# Recognition of an Acid-Lined Loop Site on Tryptophan Synthase

The most distinctive residue of this site is an aspartate on an exposed loop. It carries a negative charge, yet its neighbours are a leucine, a proline and a buried-looking phenylalanine. A partner must therefore satisfy charge and greasy surface within a few steps of each other. The target is bacterial tryptophan synthase, an enzyme of tryptophan biosynthesis, and the binder is a 75-residue helical minibinder. Structures and binding effects in this study are alike computational predictions; nothing was measured.

Target sequence: MGKLGIYLLANYPTKETFLAAVWACQDLGVDFLEVGFAFSDPVADGDLLERASVEVLKRNSVDDFIESFREARTLFKRNIYLMTYSNIVYSPGFSGFIKRVAPLSGLILADLPLREISSFEKHLKGTTLIRFLTPESRAEDISSALRGAKGFIYFVSKRGTTGGAFGLDDETREKIARIRGKGVDVFIGFGIQGKADVETAFGAADGAIIGTKAVAELEHGIERFRDFLGSLRG

Starting binder sequence: MTKKDVKKALREIFPDALEELLFAAIYIQRRALKVIGKQGSISKEEFRKMFLEGLEDYGLNPDNYKETLDKFLAQ

The aspartate is the target's Asp111. In the starting model, the binder's Ile26, Tyr27 and Arg30 met it from helix 3. More acids (Asp41, Asp47, Glu50) faced the binder's Lys3, Lys7 and Arg11 on helix 1. Across the site, the target's Phe190 and Arg159 met the end of helix 2 and the loop after it, while Glu136 met the binder's C-terminal end. Each candidate below was compared with the working design, the best found so far.

## 1. Lys7Glu and Leu60Ser

The grip of the Lys7Glu and Leu60Ser variant on the target was predicted to loosen, and the working design stayed as it was. Lys7, on helix 1, had formed a salt bridge with the target's Glu50; Leu60, in a loop, had packed against the target's Thr134 and Glu136. The candidate's modelled placement was too uncertain to read new contacts. Glutamate opposite Glu50 would probably repel it, but the two changes were not separated.

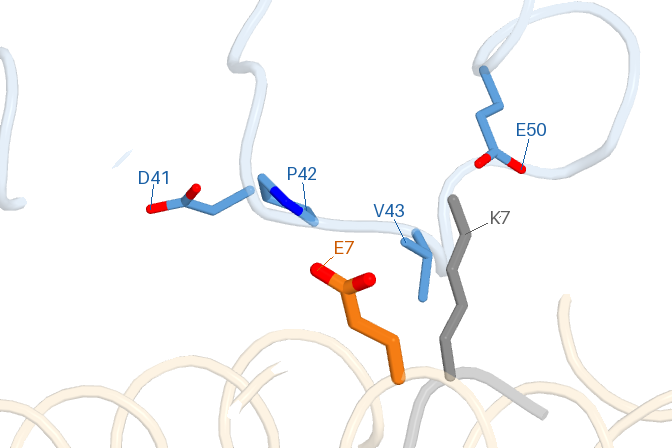
Close-up of Lys7Glu, with the old side chain gray, the new one orange and the target's Asp41, Pro42, Val43 and Glu50 blue. Only one of the repeated predictions is pictured each time, with dashes for its possible hydrogen bonds; the description keeps to bonds found in a majority of the models.

## 2. Glu20Ile, Tyr58Met and Asn61Asp

Binding affinity following Glu20Ile, Tyr58Met and Asn61Asp was predicted to be essentially unchanged, so none was carried forward. In the loop after helix 2, residue 20 gave up a hydrogen bond to the backbone of the target's Arg159 and packed on Val156, Ser157 and Lys158 instead. On helix 4, residue 58 lost its bond to the backbone of the target's Ala110 but still packed on Pro113. Residue 61 kept its backbone bond to Glu136. New nonpolar contact may have offset the lost polar contact.

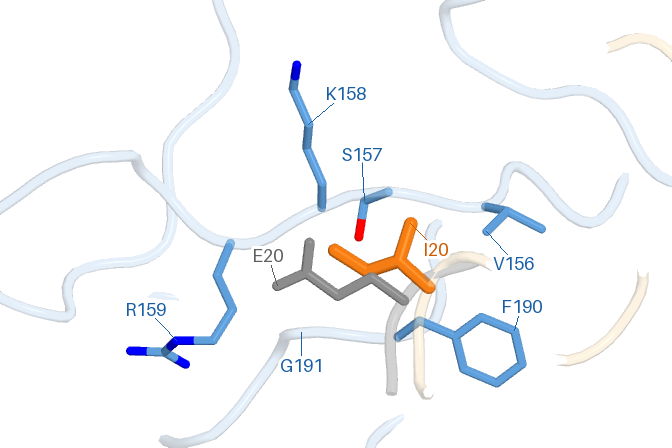
Close-up of Glu20Ile beside the target's Val156, Ser157, Lys158, Arg159, Phe190 and Gly191.

## 3. Asn61Val

Computed for Asn61Val alone: unaltered binding to the target. The working design was kept. Residue 61 lies in the loop before helix 5, and its own backbone bonded to the target's Glu136 both before and after. Since the side chain was not making that bond, exchanging a polar one for a nonpolar one probably mattered little.

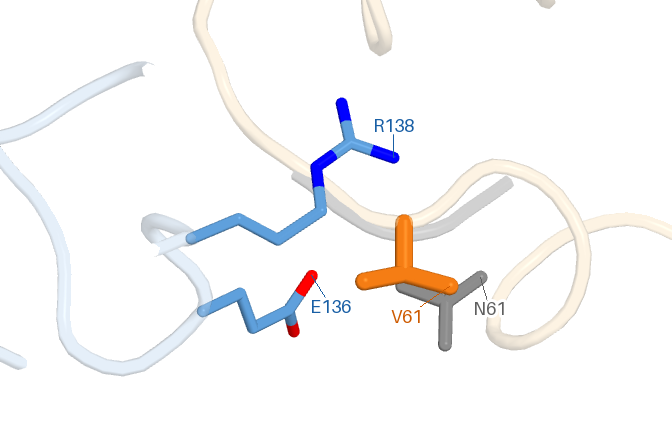
Close-up of Asn61Val beside the target's Glu136 and Arg138.

## 4. Glu19Asp and Gln29Ala

For the variant with Glu19Asp on helix 2 and Gln29Ala on helix 3, affinity was predicted to increase relative to the working design, and both changes were carried forward. On paper, contacts were lost: residue 19 gave up its salt bridge with the target's Arg159, and residue 29 its bond to the backbone of Pro42. Elsewhere, the binder's Arg30 now packed on the target's Tyr85 and its Leu33 on Val43. These small gains do not fully explain the result.

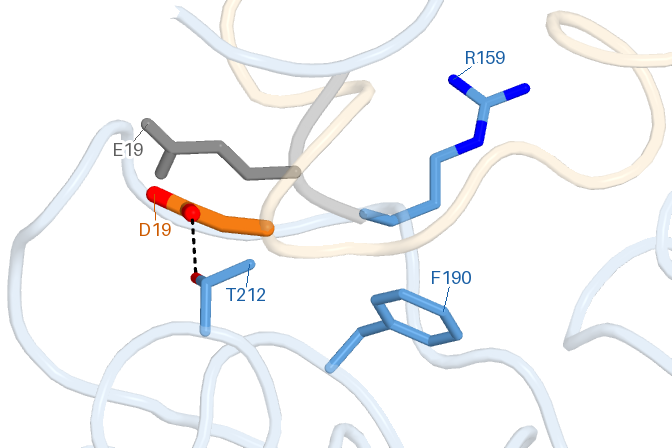
Close-up of Glu19Asp beside the target's Arg159, Phe190 and Thr212.

## 5. Leu18Lys, Leu22Asp and Phe23His

Carrying Leu18Lys, Leu22Asp and Phe23His, the binder was probably a stronger one than the working design, which it replaced. Lys18, on helix 2, gained a salt bridge and a backbone-to-backbone bond with the target's Asp47. Asp22 packed on Phe190. His23, on helix 3, still packed on Met83, Ala110, Phe132 and Tyr154, and added a hydrogen bond to the backbone of Ala110. Glu20 also gained a salt bridge with the target's Arg159, while Tyr58 lost bonds to the backbone of Ala110 and Leu112. The added polar pairing plausibly helped, though no single change can be credited.

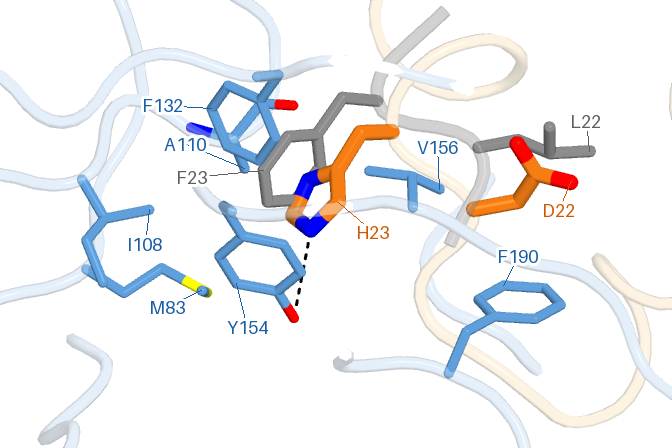
Close-up of Phe23His and Leu22Asp beside the target's Met83, Ile108, Ala110, Phe132, Tyr154, Val156 and Phe190.

## 6. Leu21Phe

The grip of the Leu21Phe variant on the target was predicted neither to tighten nor to loosen, and leucine was retained. Position 21, in the loop after helix 2, packed on the target's Tyr7, Asp45 and Leu49 in both models; phenylalanine also reached Met83. Both side chains are nonpolar, which probably explains why the pocket accepted either.

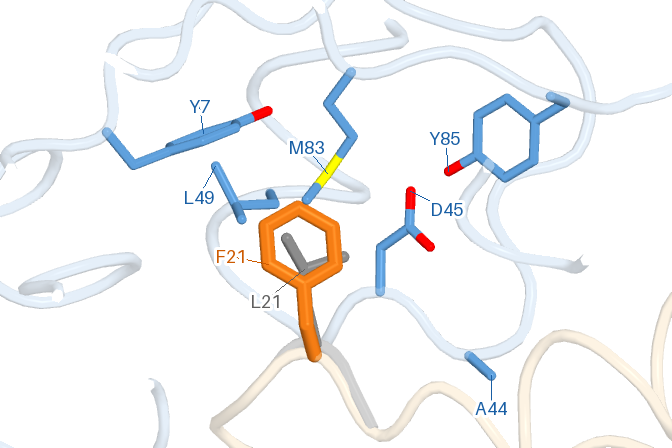
Close-up of Leu21Phe beside the target's Tyr7, Ala44, Asp45, Leu49, Met83 and Tyr85.

## 7. Tyr58Ile

Binding affinity following Tyr58Ile was predicted to be higher, and the change entered the working design. On helix 4, tyrosine had packed on the target's Pro113 and Thr134; isoleucine kept only Pro113. Meanwhile the binder's His23 shifted its packing from the target's Ala110 towards Asp111 and Leu112. The gain belongs to this one change, but the contacts do not clearly account for it.

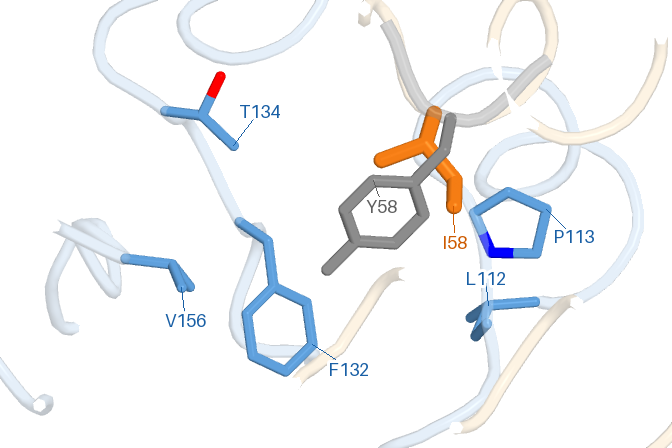
Close-up of Tyr58Ile beside the target's Leu112, Pro113, Phe132, Thr134 and Val156.

## 8. Lys18Arg

Computed for Lys18Arg: unaltered binding to the target, so lysine remained. On helix 2, the arginine lost the modelled salt bridge with the target's Asp47 and the packing on Thr162, but kept the backbone-to-backbone bond with Asp47. The positive charge was also preserved, which may be why the loss cost nothing.

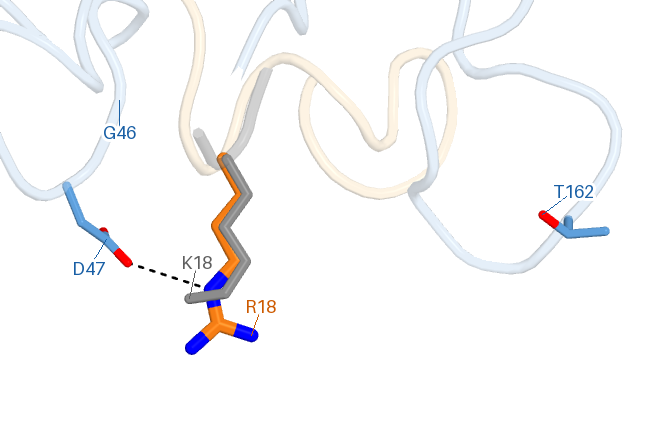
Close-up of Lys18Arg beside the target's Gly46, Asp47 and Thr162.

## 9. Lys3Tyr and Arg30Glu

For the variant with Lys3Tyr on helix 1 and Arg30Glu on helix 3, affinity was predicted to fall far below that of the working design, which stood. Lys3 had paired with the target's Asp41; tyrosine only grazed Val43. Arg30 had paired with Asp111, bonded to Asn87 and packed on Phe39 and Tyr85; glutamate kept only contact with Asp111, now negative against negative. Repulsion there is a likely contributor, although both changes removed salt bridges.

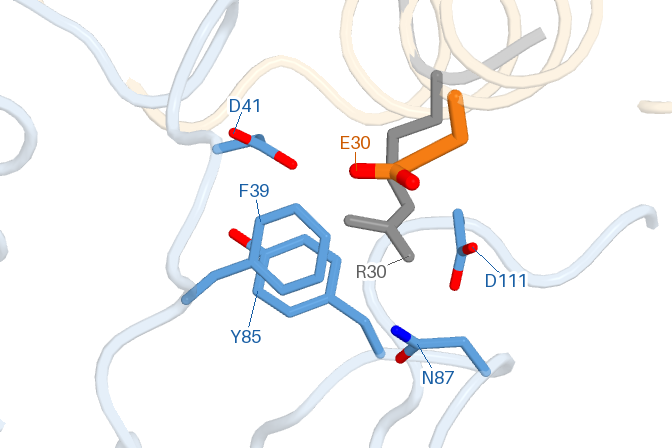
Close-up of Arg30Glu beside the target's Phe39, Asp41, Tyr85, Asn87 and Asp111.

## 10. Lys3Asp, His23Ile and Leu60Phe

Carrying Lys3Asp, His23Ile and Leu60Phe, the binder was probably far weaker than the working design, and all three were dropped. Residue 3 lost its salt bridge with the target's Asp41. Residue 23 lost its bonds to the backbone of Ala110 and Leu112, packing instead on Phe132, Val156 and Phe190. Residue 60 kept its contacts with Thr134 and Glu136. The binder's Asp16 and Asp19 also lost their salt bridges with Arg159. Lost polar pairing fits the result, but its source cannot be isolated.

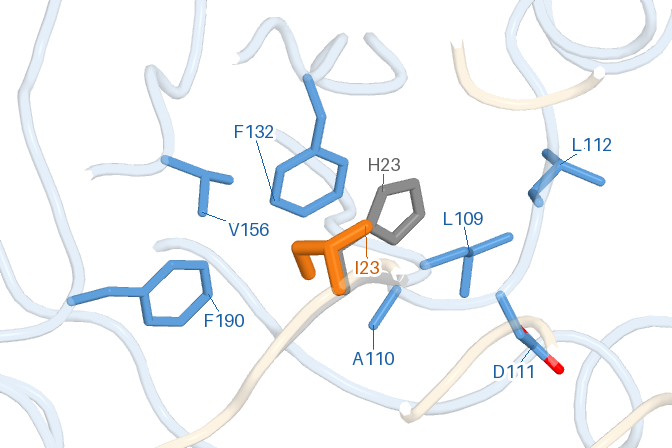
Close-up of His23Ile beside the target's Leu109, Ala110, Asp111, Leu112, Phe132, Val156 and Phe190.

## 11. His23Ile and Gly59His

The grip of the His23Ile and Gly59His variant on the target was predicted to loosen greatly, leaving the working design in place. His23 had bonded to the backbone of the target's Ala110 and Leu112; isoleucine's side chain cannot do so. Gly59, in the loop after helix 4, had made only slight contact with Glu136, Ser137 and Asp141. The new pose could not be modelled reliably, so the share of each change is unknown.

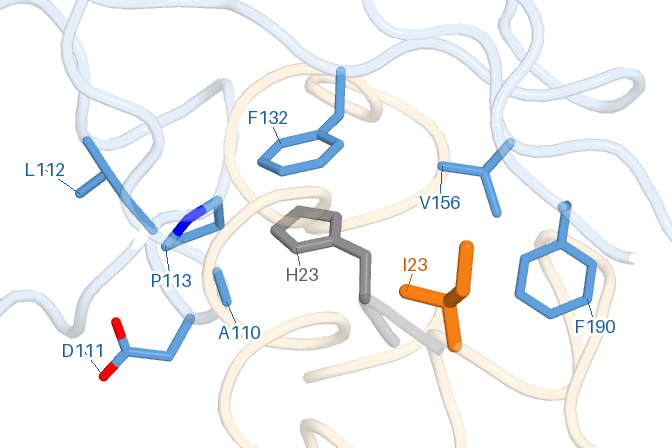
Close-up of His23Ile, laid onto the earlier design's pose, beside the target's Ala110, Asp111, Leu112, Pro113, Phe132, Val156 and Phe190.

## 12. Gly54Ser and Pro62Val

Binding affinity following Gly54Ser and Pro62Val was predicted to be higher, and both changes were carried forward. Neither position, on helices 4 and 5 respectively, held a steady contact with the target before or after. The binder's Leu21 gained packing on the target's Met83, while its Arg11 lost a salt bridge with Glu50. The contacts do not explain the improvement; an effect within the binder itself is possible.

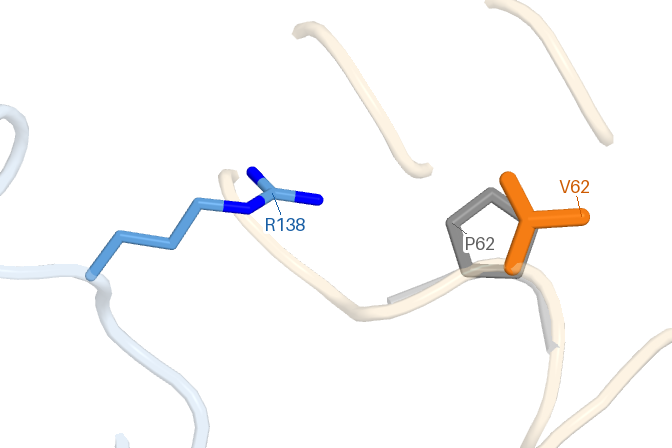
Close-up of Pro62Val, with the target's Arg138.

## 13. His23Phe and Asn64Ser

Computed for His23Phe and Asn64Ser: far weaker binding to the target. Both were set aside. Phenylalanine at 23 packed on the target's Met83, Ala110, Phe132, Tyr154 and Val156, but lost histidine's bond to the backbone of Ala110. On helix 5, serine at 64 lost asparagine's hydrogen bond to Glu136. Broader nonpolar packing apparently did not repay the lost polar contacts, taken together.

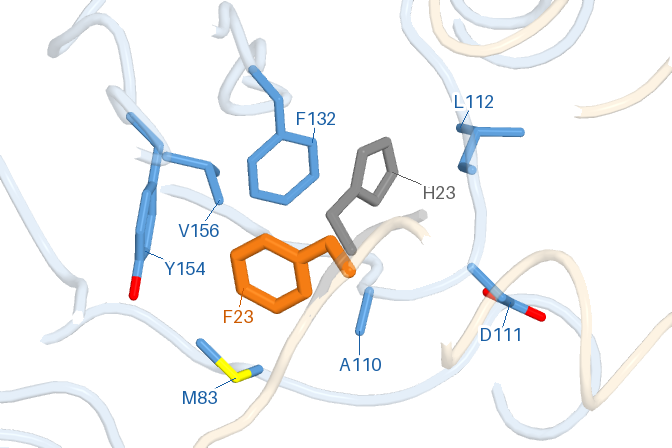
Close-up of His23Phe beside the target's Met83, Ala110, Asp111, Leu112, Phe132, Tyr154 and Val156.

## 14. Lys18Ile, Ile26Arg and Asn61Gly

For the variant with Lys18Ile, Ile26Arg and Asn61Gly, affinity was predicted to drop far below that of the working design, which was retained. Residue 18 lost its charge and both links to the target's Asp47. On helix 3, Arg26 kept its predecessor's packing and gained a salt bridge with Asp45 and a bond to Tyr85. Residue 61 kept its backbone bond to Glu136. The binder's Asp16 and Asp22 came away from Phe190. The new polar contacts evidently did not compensate, but the cause remains unresolved.

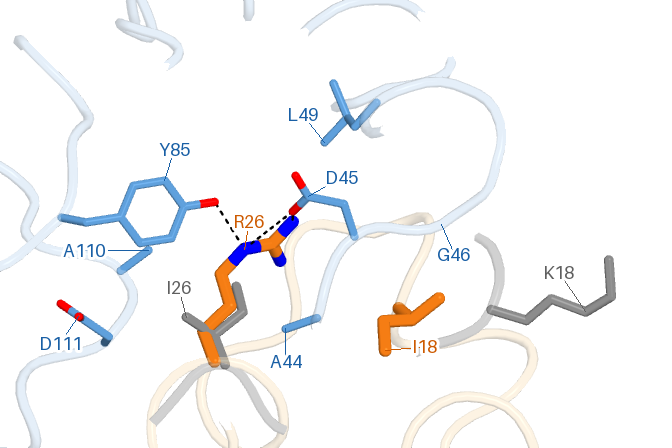
Close-up of Ile26Arg and Lys18Ile beside the target's Ala44, Asp45, Gly46, Leu49, Tyr85, Ala110 and Asp111.

## 15. Lys7Ile and Glu20Ala

Carrying Lys7Ile and Glu20Ala, the binder was probably weaker than the working design, and neither change was kept. Isoleucine packed on the target's Val43 and Ala44 but lost lysine's salt bridge with Glu50, which the binder's Arg11 took up instead. Alanine at 20 still touched Phe190, but lost the salt bridge with Arg159 and the bond to the backbone of Gly191. Losing charged side chains opposite charged partners is a reasonable joint explanation.

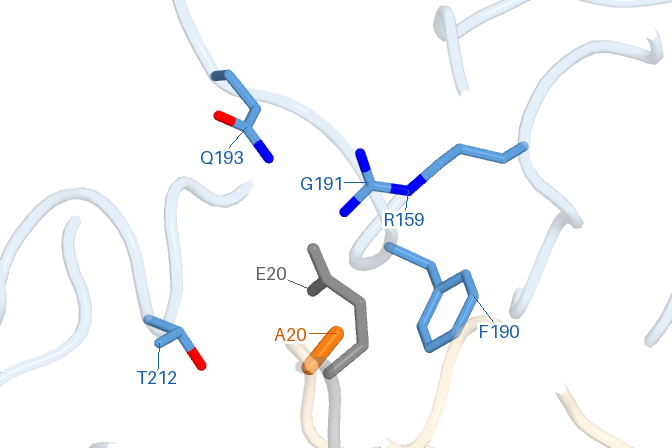
Close-up of Glu20Ala beside the target's Arg159, Phe190, Gly191, Gln193 and Thr212.

## 16. Leu21Tyr and Ala25Glu

The grip of the Leu21Tyr and Ala25Glu variant on the target was predicted to loosen greatly, and the working design stood. Tyrosine at 21 kept all of leucine's packing and added a hydrogen bond to the target's Tyr7. On helix 3, glutamate at 25 packed on Ala44, which alanine had scarcely met. The binder's Asp57 lost its backbone-to-backbone bond with Arg115. A negative charge brought near the target's acids may have hurt, but the contacts do not settle it.

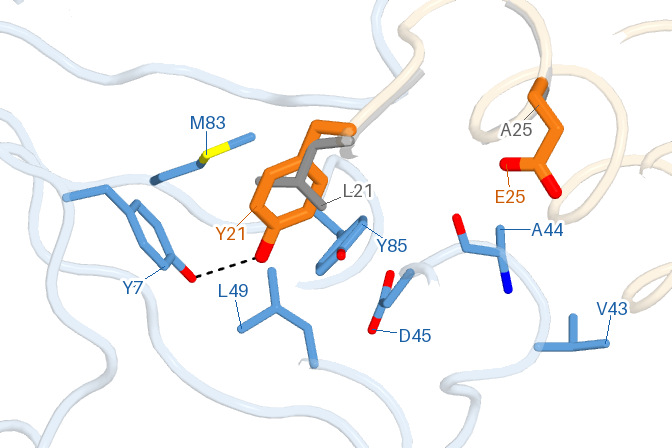
Close-up of Leu21Tyr and Ala25Glu beside the target's Tyr7, Val43, Ala44, Asp45, Leu49, Met83 and Tyr85.

## 17. Glu20Asp, Ala25Asp and Glu56Thr

Binding affinity following Glu20Asp, Ala25Asp and Glu56Thr was predicted to be lower, so none was adopted. The shorter acid at 20 kept its contacts with the target's Phe190 and Gly191 and gained bonds to Thr212, but lost the salt bridge with Arg159. Aspartate at 25 packed on Ala44. On helix 4, threonine at 56 lost glutamate's salt bridge with Arg138. The two lost charge pairs are a plausible cause, though the changes were not separated.

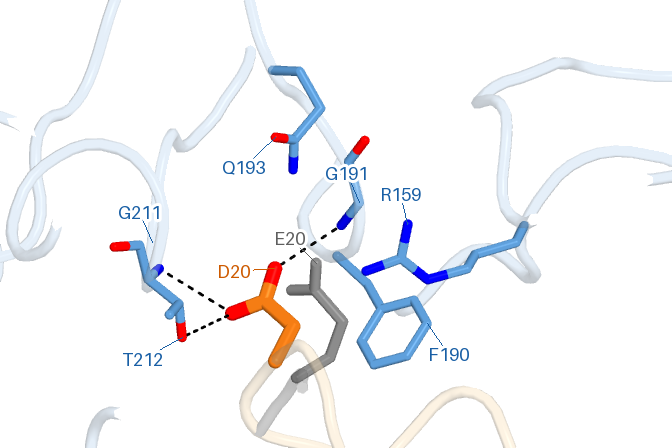
Close-up of Glu20Asp beside the target's Arg159, Phe190, Gly191, Gln193, Gly211 and Thr212.

## 18. Tyr65Leu

Computed for Tyr65Leu: far weaker binding to the target, and tyrosine stayed. On helix 5, Tyr65 had both packed on the target's Glu136 and hydrogen-bonded to it; leucine held no steady contact with the target at all. Leucine's side chain cannot form hydrogen bonds, which probably accounts for much of the loss. Here a single change carried the whole effect.

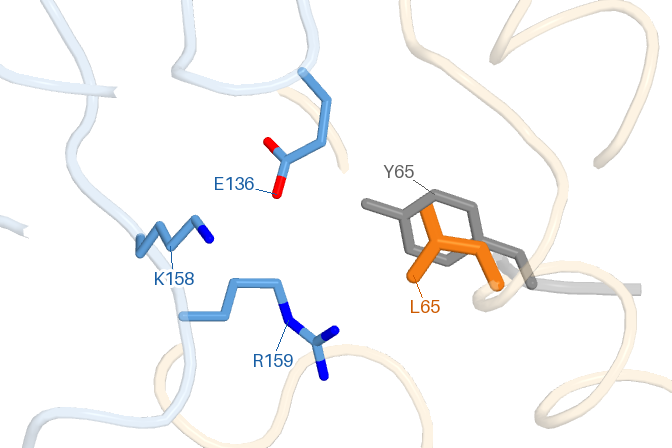
Close-up of Tyr65Leu beside the target's Glu136, Lys158 and Arg159.

## The Final Design

The best design overall was the one reached with Gly54Ser and Pro62Val. It also carried Leu18Lys, Glu19Asp, Leu22Asp, Phe23His, Gln29Ala and Tyr58Ile, and was predicted to bind far better than the starting binder.

Final binder sequence: MTKKDVKKALREIFPDAKDELDHAAIYIARRALKVIGKQGSISKEEFRKMFLESLEDIGLNVDNYKETLDKFLAQ

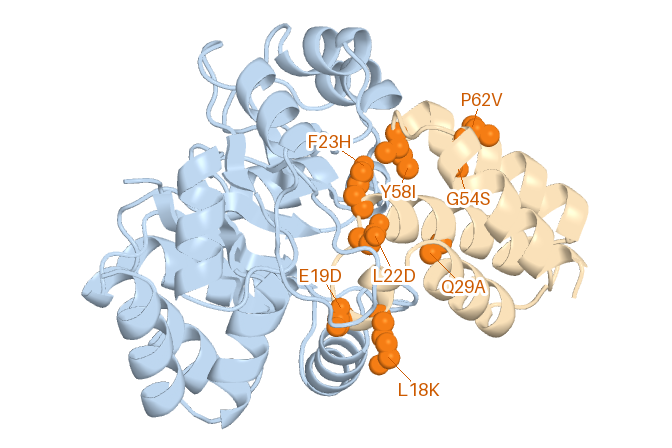
The whole final complex, with the target pale blue, the binder pale orange and the side chains that differ from the start shown as orange spheres.

## What This Target Wants from a Binder

The predictions favor positive side chains facing the target's acids: Lys3 towards Asp41, Lys7 towards Glu50, Arg11 and Lys18 towards Asp47, and Arg30 towards Asp111. Arginine served as well as lysine at 18. Acidic replacements at 3, 7 and 30 all appeared in weaker candidates, as did acids at 25, though always alongside other changes.

Around Arg159 the preference reverses. Asp16, Asp19 and Glu20 suit its positive charge, and both alanine and aspartate at 20 accompanied weaker predicted binding once that salt bridge was in place.

The centre wants nonpolar bulk with selected polar contacts. Leucine or phenylalanine suits position 21, and isoleucine at 58 helped on its own. Histidine at 23 pairs packing with a bond to the backbone of Ala110; isoleucine and phenylalanine there coincided with large predicted losses, always in company.

At Glu136, Tyr65 is the clearest requirement, because its replacement was tested alone. Asn64 may help too. Position 61 is more forgiving, since its backbone makes the contact and valine was tolerated. Finally, contact lists have limits: two of the improvements, Tyr58Ile and the pair Gly54Ser and Pro62Val, were not explained by them.